Substitutions in a nanobody designed against a Longispora fulva SPOR domain-containing protein

The starting design was a 125-residue nanobody, modelled with its CDR2 and CDR3 loops against strand and helix residues of a SPOR domain-containing protein from Longispora fulva. All structures here, and all gains, losses and ties in binding, were estimated by computation rather than measured.

Target sequence: MTEIARFWNGRLDDAARAEVFIRRHPNGTFEVQATVAGKNRLVEHLTRQRAEALAAALTAGSGWRRVAPARLSR

Starting nanobody: QVQLVESGGGSVQAGGSLRLSCAASGNTDNIKYMGWFRQGPGKEREGVASILRVFGVTYYTDSVKGRFTISQDNAKNTIYLQMNSLKPEDTAMYFCAGLLSADTRGLLATDYNYWGRGTQVTVSS

Modelled complex:
């Protein structure tokens, strides 16, 4: 499973911090995770196009920036 | 087995407001979207609003943007449609629906797996 995108809302304090991730699974499907104040929520079984659109919707607010994805794991 | 039950329909004058509710029961864990659809006299059933339950992301058909708001209460397994500034063109049978896939915007009726019986909304001029 490969993280292909990561977004951060620019907030440093734990209560306001949020991140969004796009990950590719070995079977070619995608997932989107949102982490808000340490709580994870996840939607799976997406096409790439749908995952990117969903991440864009989640990160439309001010302060969101795309950051480097995590190092690939094997 | 999923059951969807709509309520809150009725008659109102143009410019008025109504709030629809849809309570879901049964095995609802796999439902990714819930949505509102409507069918007017002589028309095809059309998408009105949808909500992706996990994230709360919403979509609306253009004709209702700014007037209608879909929302959810996960503790009650219920969605709502707040309808403001109603027009005679909004007159229709309104249906609640449930969709098992997140790989869409949830506004196409043909994608939906579960349907309620509908509640009538009538807007007089």
């Amino acid at each position: 499973m490969t993280e292909i995108a990561r977004f951060w809302n620019g907030r440093l304090d734990d209560a306001a911090r949020a991140e969004v991730f796009i990950r590719r699974h070995p079977n070619g499907t995608f997932e989107v995770q949102a982490t808000v104040a340490g709580k994870n929520r996840l939607v799976e079984h997406l096409t790439r196009q749908r995952a990117e659109a969903l991440a864009a919707a989640l990160t439309a607010g001010s302060g969101w920036r795309r950051v480097a994805p995590a190092r690939l794991s094997r | 087995q999923v059951q969807l039950v709509e309520s809150g329909g009725g008659s109102v004058q143009a410019g008025g407001s109504l709030r629809l509710s849809c309570a879901a029961s049964g095995n609802t864990d796999n439902i990714k979207y819930m949505g509102w659809f409507r069918q007017g006299p002589g028309k095809e059933r059309e998408g009105v609003a949808s909500i992706l339950r996990v994230f709360g992301v919403t979509y609306y058909t253009d004709s209702v943007k700014g007037r209608f708001t879909i929302s959810q209460d996960n503790a009650k397994n219920t969605i709502y449609l707040q309808m403001n500034s109603l027009k005679p063109e909004d007159t229709a049978m309104y249906f609640c629906a449930g969709l098992l896939s997140a790989d869409t915007r949830g506004l196409l009726a043909t994608d939906y797996n579960y349907w309620g019986r509908g509640t009538q909304v009538t807007v007089s001029s």

Residues are numbered sequentially along each chain, not by an antibody scheme. In CDR2, the binder's F55 lay against target strand residues V32, A34, R41, L42 and V43 and helix residues L54 and L58, flanked by the binder's L52, V54 and V57. In CDR3, D103 met target L46, T47 and R50. That arginine also formed hydrogen bonds with the binder's Y33 and Y59 and with the backbone of its A102 and T104. Each candidate was made from, and compared with, the best design so far, called the incumbent.

The first candidate carried T104F in CDR3, which was predicted to make the nanobody a much poorer binder than the starting design. The backbone of T104 had been hydrogen-bonded to target R50, whereas F104 only grazed that residue. A side-chain change leaves the backbone atoms intact, so the likely explanation was that the bulky ring shifted the loop out of bonding position.

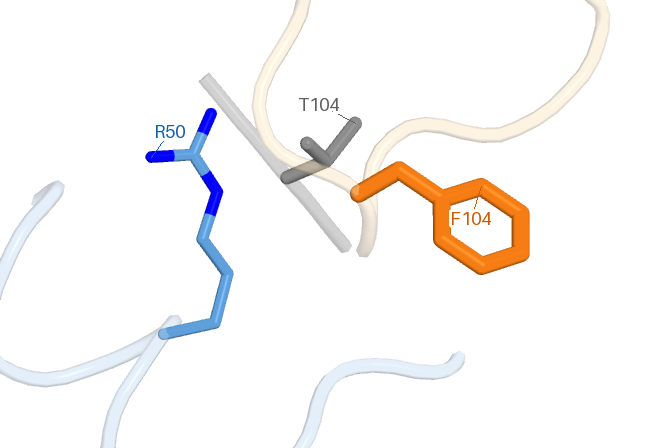
T104F beside target R50, with the old side chain in gray, the new one in orange and the target's residues in blue. Only one of the repeated predictions is pictured each time, with dashes for its possible hydrogen bonds; the discussion ignores those that don't recur across predictions.

V57L, in CDR2, appeared to leave predicted affinity higher. Valine had rested against L54 and L58 of the target helix, and leucine rested against the target's A57 and L58. Leucine is a carbon longer and branches farther from the backbone, which probably let it fit this nonpolar stretch of helix more comfortably. The candidate became the incumbent.

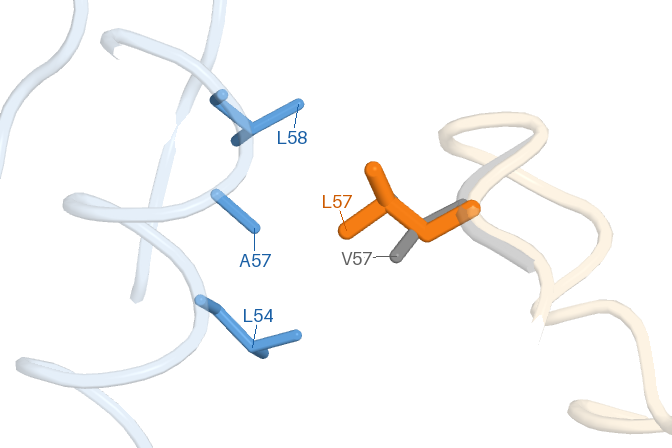
V57L with target L54, A57 and L58.

Next came L57F at the same position, a large regression from the incumbent in computed binding. Leucine had fitted against target A57 and L58, but with phenylalanine no reliable complex could be modelled. Since all three residues tried here were hydrophobic, shape was the probable distinction: the site seemed to take a somewhat longer aliphatic chain but not a rigid ring. Leucine stayed.

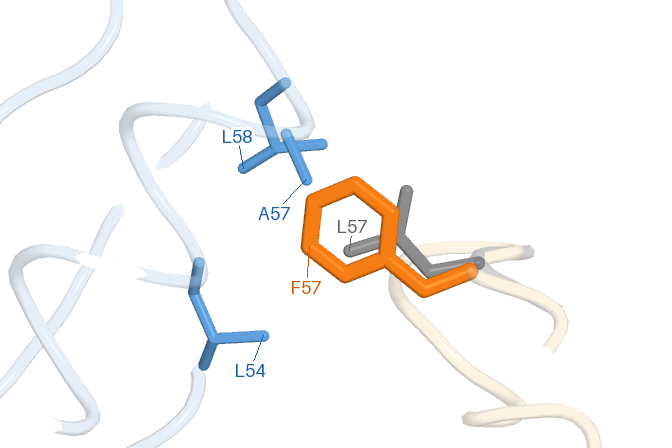
L57F laid onto the earlier design's pose, with target L54, A57 and L58.

The T104S variant was expected to be about as able to bind the target as the incumbent. Serine preserved the backbone hydrogen bond to target R50, and the binder's A102 gained contact with target V43. Threonine's methyl group thus seemed dispensable, consistent with a position that needed a small residue to keep its backbone in place. A tie did not displace the incumbent, so threonine remained.

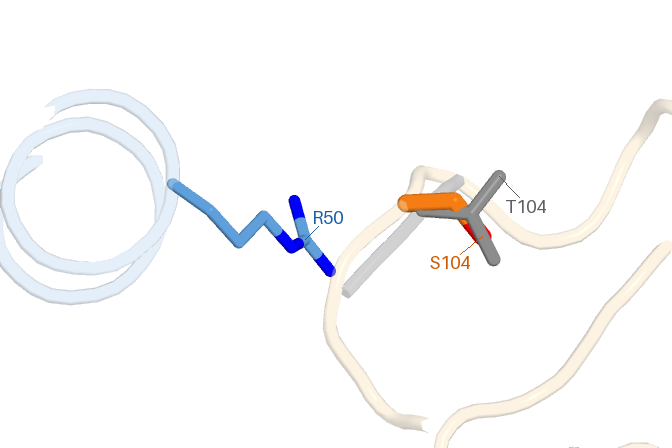
T104S near target R50.

With D103G in CDR3, the binder's predicted affinity fell sharply. Aspartate had nestled against target L46, T47 and R50 while hydrogen-bonding to both the backbone and the side chain of T47, a loop residue. Glycine kept only a glancing contact with R50. A short carboxylate is well suited to accepting bonds from a backbone amide and a hydroxyl, and its removal probably cost CDR3 an anchor while making the loop more flexible.

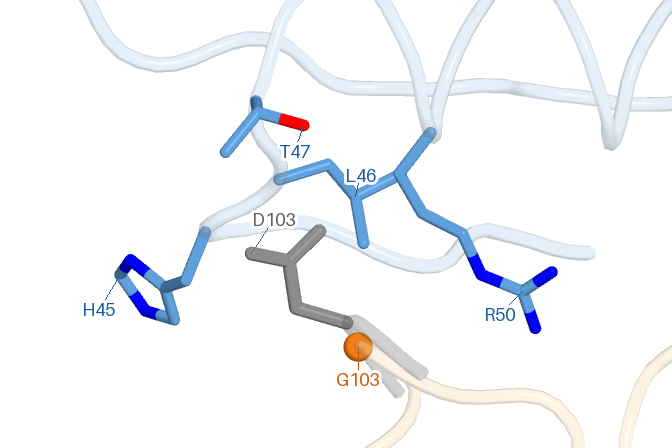
D103G with target H45, L46, T47 and R50.

For modelled binding, F55E in CDR2 was severely detrimental. In the incumbent, the phenylalanine ring lay against target V32, A34, R41, V43 and L58; the glutamate variant had no dependable docked position. Although target R41 offered a positive charge, the surroundings were mostly nonpolar. Glutamate presumably gave up the ring's broad packing surface and was also costly to strip of water.

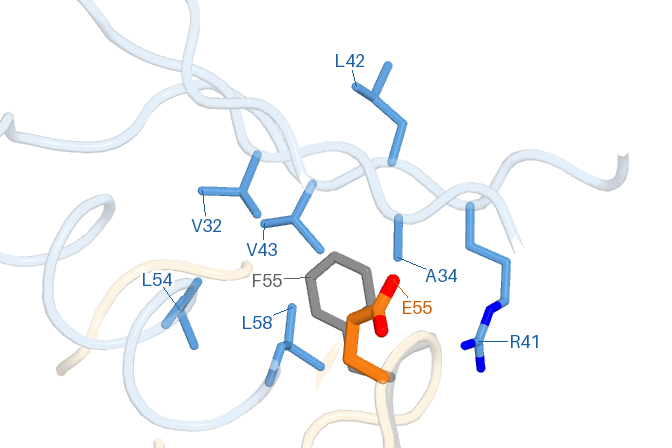
F55E laid onto the earlier design's pose, with target V32, A34, R41, L42, V43, L54 and L58.

Relative to the incumbent, V54F at the neighboring position made the nanobody a far poorer binder by prediction. The binder's valine had sat against R41 and V43 on the target strand, and its replacement left the placement of the complex uncertain. A ring probably needed more room than there was between the loop and the strand, so the candidate was set aside.

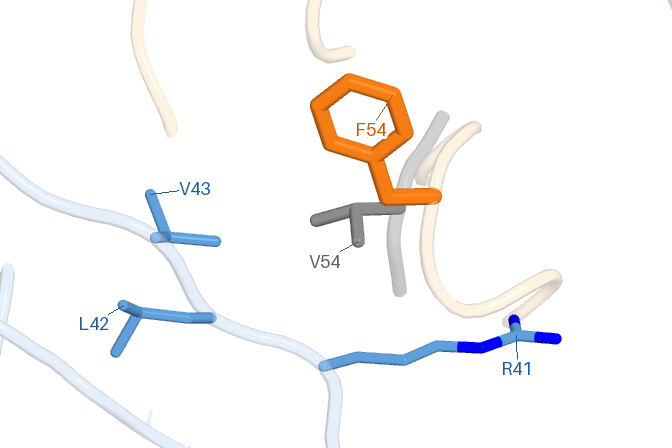
V54F with target R41, L42 and V43.

Y33I, in CDR1, seemed to leave computed affinity higher. Tyrosine had formed a hydrogen bond with target R50, while isoleucine made only marginal contact with it, so the contacts did not explain the gain. One possibility was that a smaller residue eased crowding around an arginine that had other partners. The incumbent now carried Y33I/V57L.

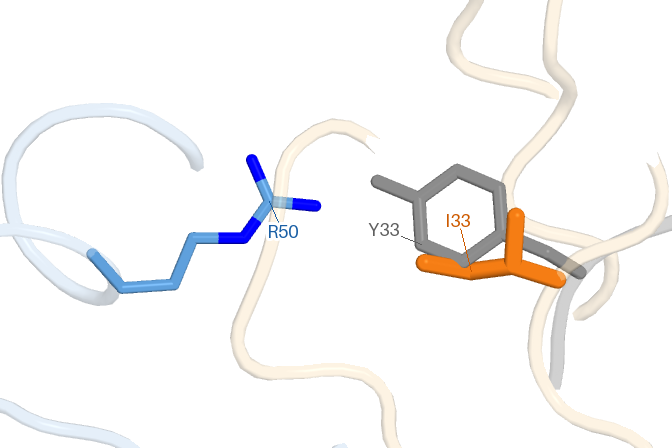
Y33I near target R50.

D103G was tried again on this new background, and its predicted binding was a steep step down from the incumbent. The bonds to target T47 disappeared, and glycine merely brushed target R50, A53 and L54. The disturbance also reached CDR2: the binder's F55 traded target V32 for L54, and its L57 lost target A57 and L58. This suggested that the aspartate helped to set the orientation of the whole nanobody.

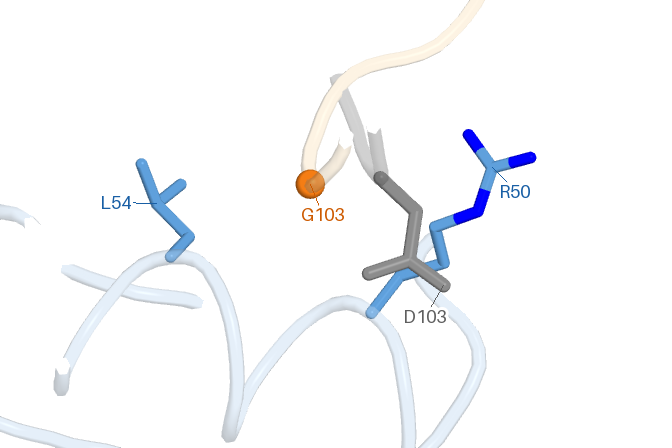
D103G with the old binder laid onto the new pose, showing target R50 and L54.

T104S was also revisited, and the variant was again predicted to bind about as well as the incumbent. As before, the backbone bond to target R50 survived and the binder's A102 picked up target V43. The extra contact brought no clear benefit on either background, and threonine was retained.

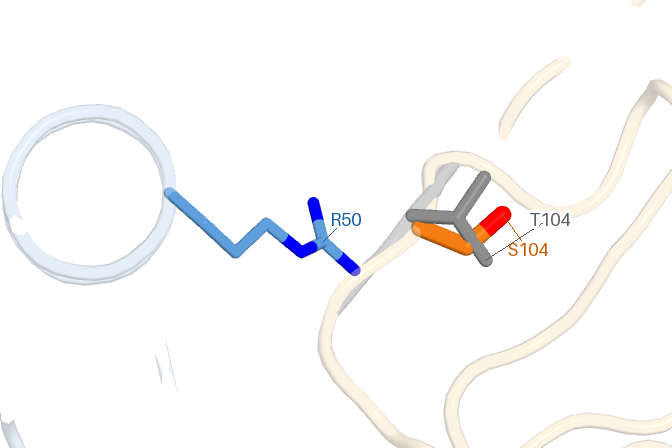
T104S on the Y33I/V57L background, near target R50.

When the binder carried F55I, its expected affinity dropped greatly. The ring's contacts with target V32, A34, R41, V43 and L58 gave way to a complex that could not be modelled with confidence. Isoleucine is hydrophobic, so charge alone could not account for this position's sensitivity. Read with F55E, the result suggested that a large, flat side chain was needed to span the target's strands and helix.

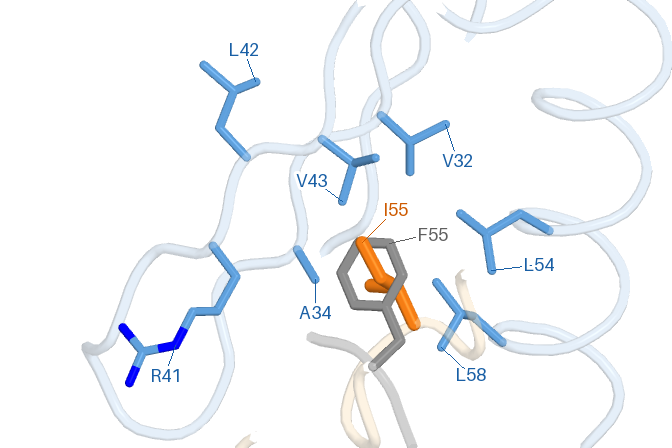
F55I with target V32, A34, R41, L42, V43, L54 and L58.

D103Y was strongly detrimental to predicted binding. Where aspartate had fitted against target L46 and R50 and bonded to T47, tyrosine yielded no trustworthy binding geometry. Its hydroxyl can form hydrogen bonds, but it sits at the far end of a large uncharged ring and probably could not occupy the carboxylate's place. Aspartate was kept.

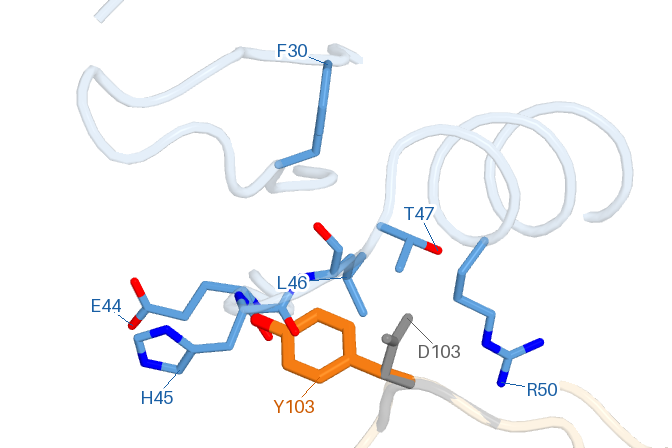
D103Y laid onto the earlier design's pose, with target F30, E44, H45, L46, T47 and R50.

Against the incumbent, R105F in CDR3 gave a poorer predicted binder. Both arginine and phenylalanine made only fleeting contact with target R50, but the binder's V54 lost its contact with target R41. The local contacts offered no explanation. An indirect effect on the loop's shape or the nanobody's seating was possible, and arginine stayed.

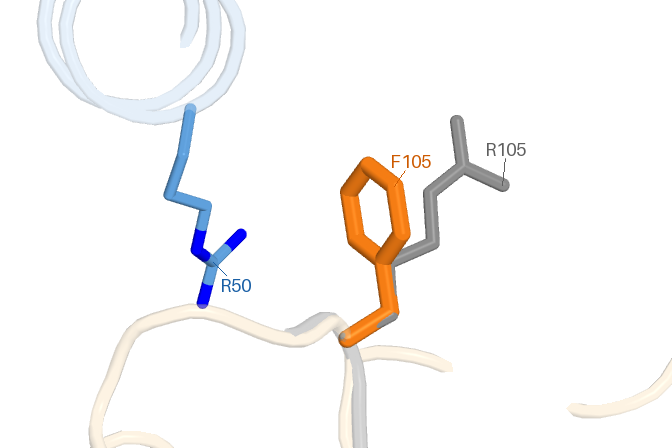
R105F near target R50.

L52N, in CDR2, appeared to leave modelled affinity far lower. In the incumbent, this leucine bridged target V43 on the strand and L54 on the helix, whereas the asparagine variant could not be placed reliably. The two side chains are similar in size, which pointed to polarity as the cause: an amide would find no hydrogen-bonding partner in those aliphatic side chains.

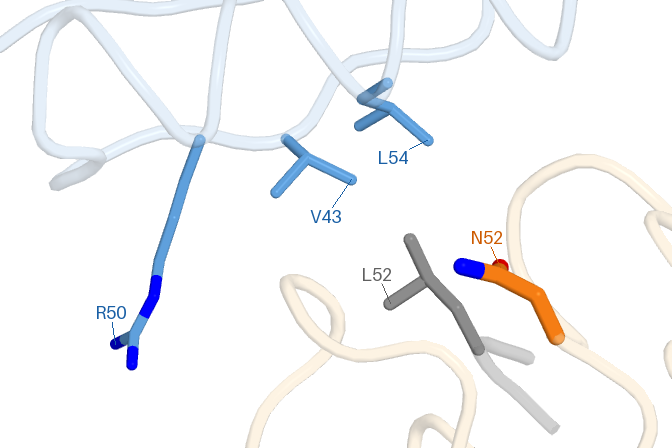
L52N with target V43, R50 and L54.

The next entry, V54I, amounted to no real change from the incumbent in computed binding. Valine had touched target R41 and V43, and isoleucine kept the contact with R41 alone. Set beside V54F, this implied that the position tolerated one more carbon on a similarly branched side chain, though not an aromatic ring. Valine remained in the incumbent.

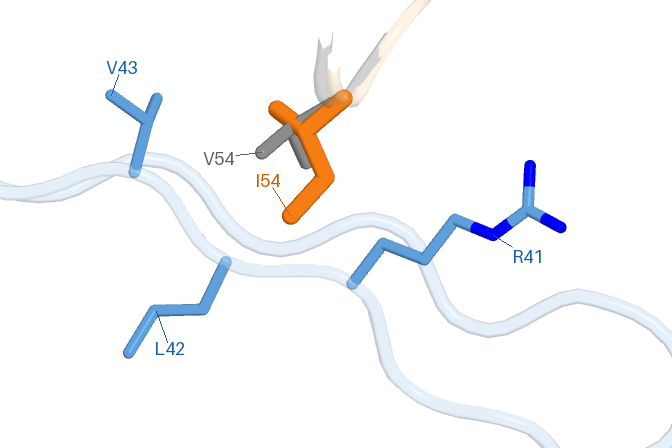
V54I with target R41, L42 and V43.

The D103H variant was predicted to be less able to bind the target. Histidine stayed against target L46 and formed a hydrogen bond to the backbone of target H45, but aspartate's bonds to T47 were gone, as was the bond from the binder's Y59 to target R50. The substitute bond may explain why the loss was milder than with glycine or tyrosine. Even so, no replacement reproduced the grip on T47, and aspartate stayed.

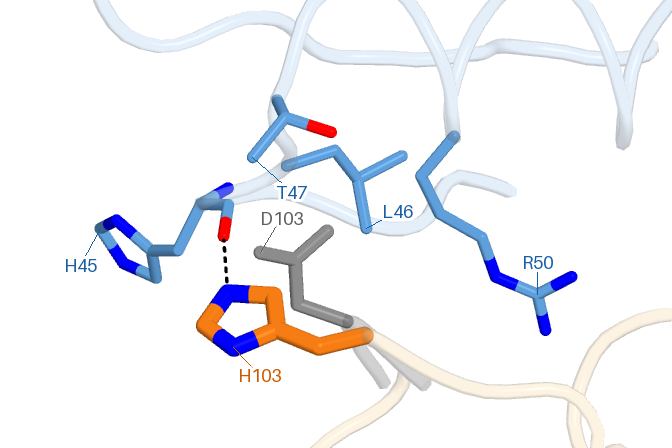
D103H with target H45, L46, T47 and R50.

With Y59R in CDR2, predicted affinity held roughly steady. Tyrosine's hydrogen bond to target R50 was replaced by a positive charge close to that positive residue. A penalty might have been anticipated, and the contacts did not explain its absence. The tyrosine's bond was perhaps worth little, and a flexible arginine may have been screened by water. The incumbent was unchanged.

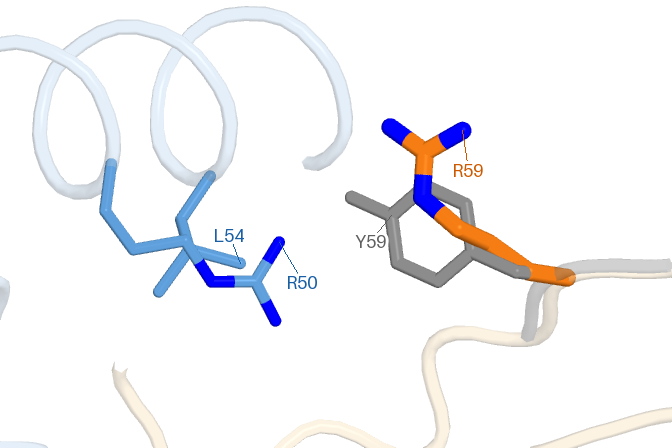
Y59R with target R50 and L54.

For computed binding, Y59E was beneficial. Glutamate gave up the tyrosine's hydrogen bond and made only slight contact with target R50, so no direct salt bridge accounted for the gain. Longer-range attraction to the arginine may have helped, although the tie with Y59R cautioned against treating charge as the whole story. This candidate became the incumbent.

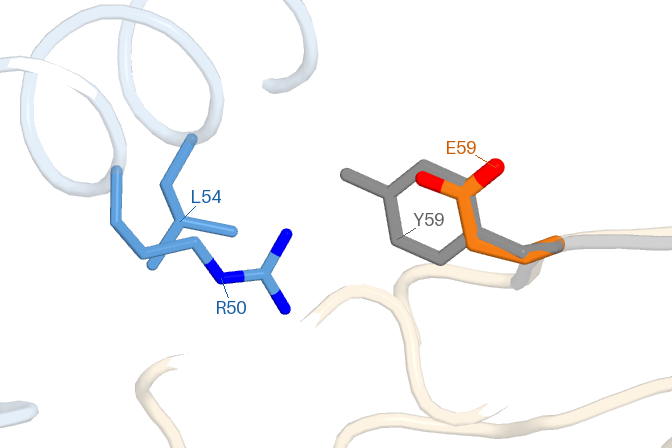
Y59E with target R50 and L54.

The best design overall therefore carried Y33I/V57L/Y59E and was predicted to bind far better than the starting nanobody, with a confidently modelled interface.

Final nanobody: QVQLVESGGGSVQAGGSLRLSCAASGNTDNIKIMGWFRQGPGKEREGVASILRVFGLTEYTDSVKGRFTISQDNAKNTIYLQMNSLKPEDTAMYFCAGLLSADTRGLLATDYNYWGRGTQVTVSS

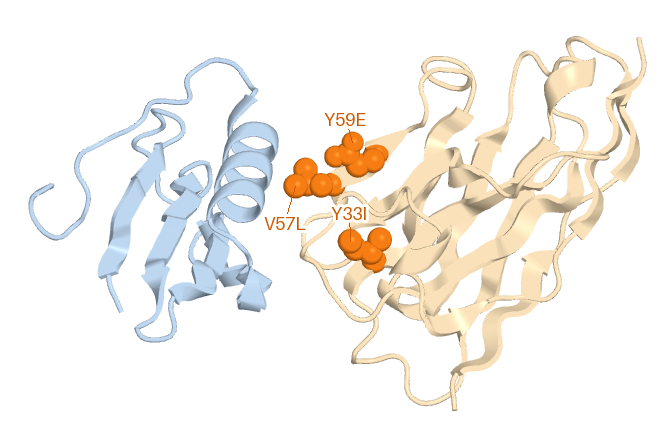
The whole final complex, with the target in pale blue, the binder in pale orange and the side chains that differ from the start as orange spheres.

The predictions favored a binder that held this target in two places. One was the largely nonpolar surface between its strands and helix, covered by CDR2: the binder's F55 against target V32, A34, R41, V43 and L58, its L52 against target V43 and L54, and its L57 against target L54, A57 and L58. Binder position 54 suited valine or isoleucine, and in the final design the valine's backbone also bonded to target R41. The other was the polar site around target T47 and R50, which favored aspartate at binder position 103 and a small threonine or serine at 104, with the backbone of 102 and 104 bonded to R50.

At the margins, the predictions preferred isoleucine at binder position 33 and glutamate at 59 to tyrosines that bonded to target R50, so not every hydrogen bond was worth keeping. They weighed against phenylalanine at binder positions 54, 57, 104 and 105, a polar amide at 52, a charged or smaller aliphatic residue in place of the ring at 55, and each replacement tried for the aspartate at 103.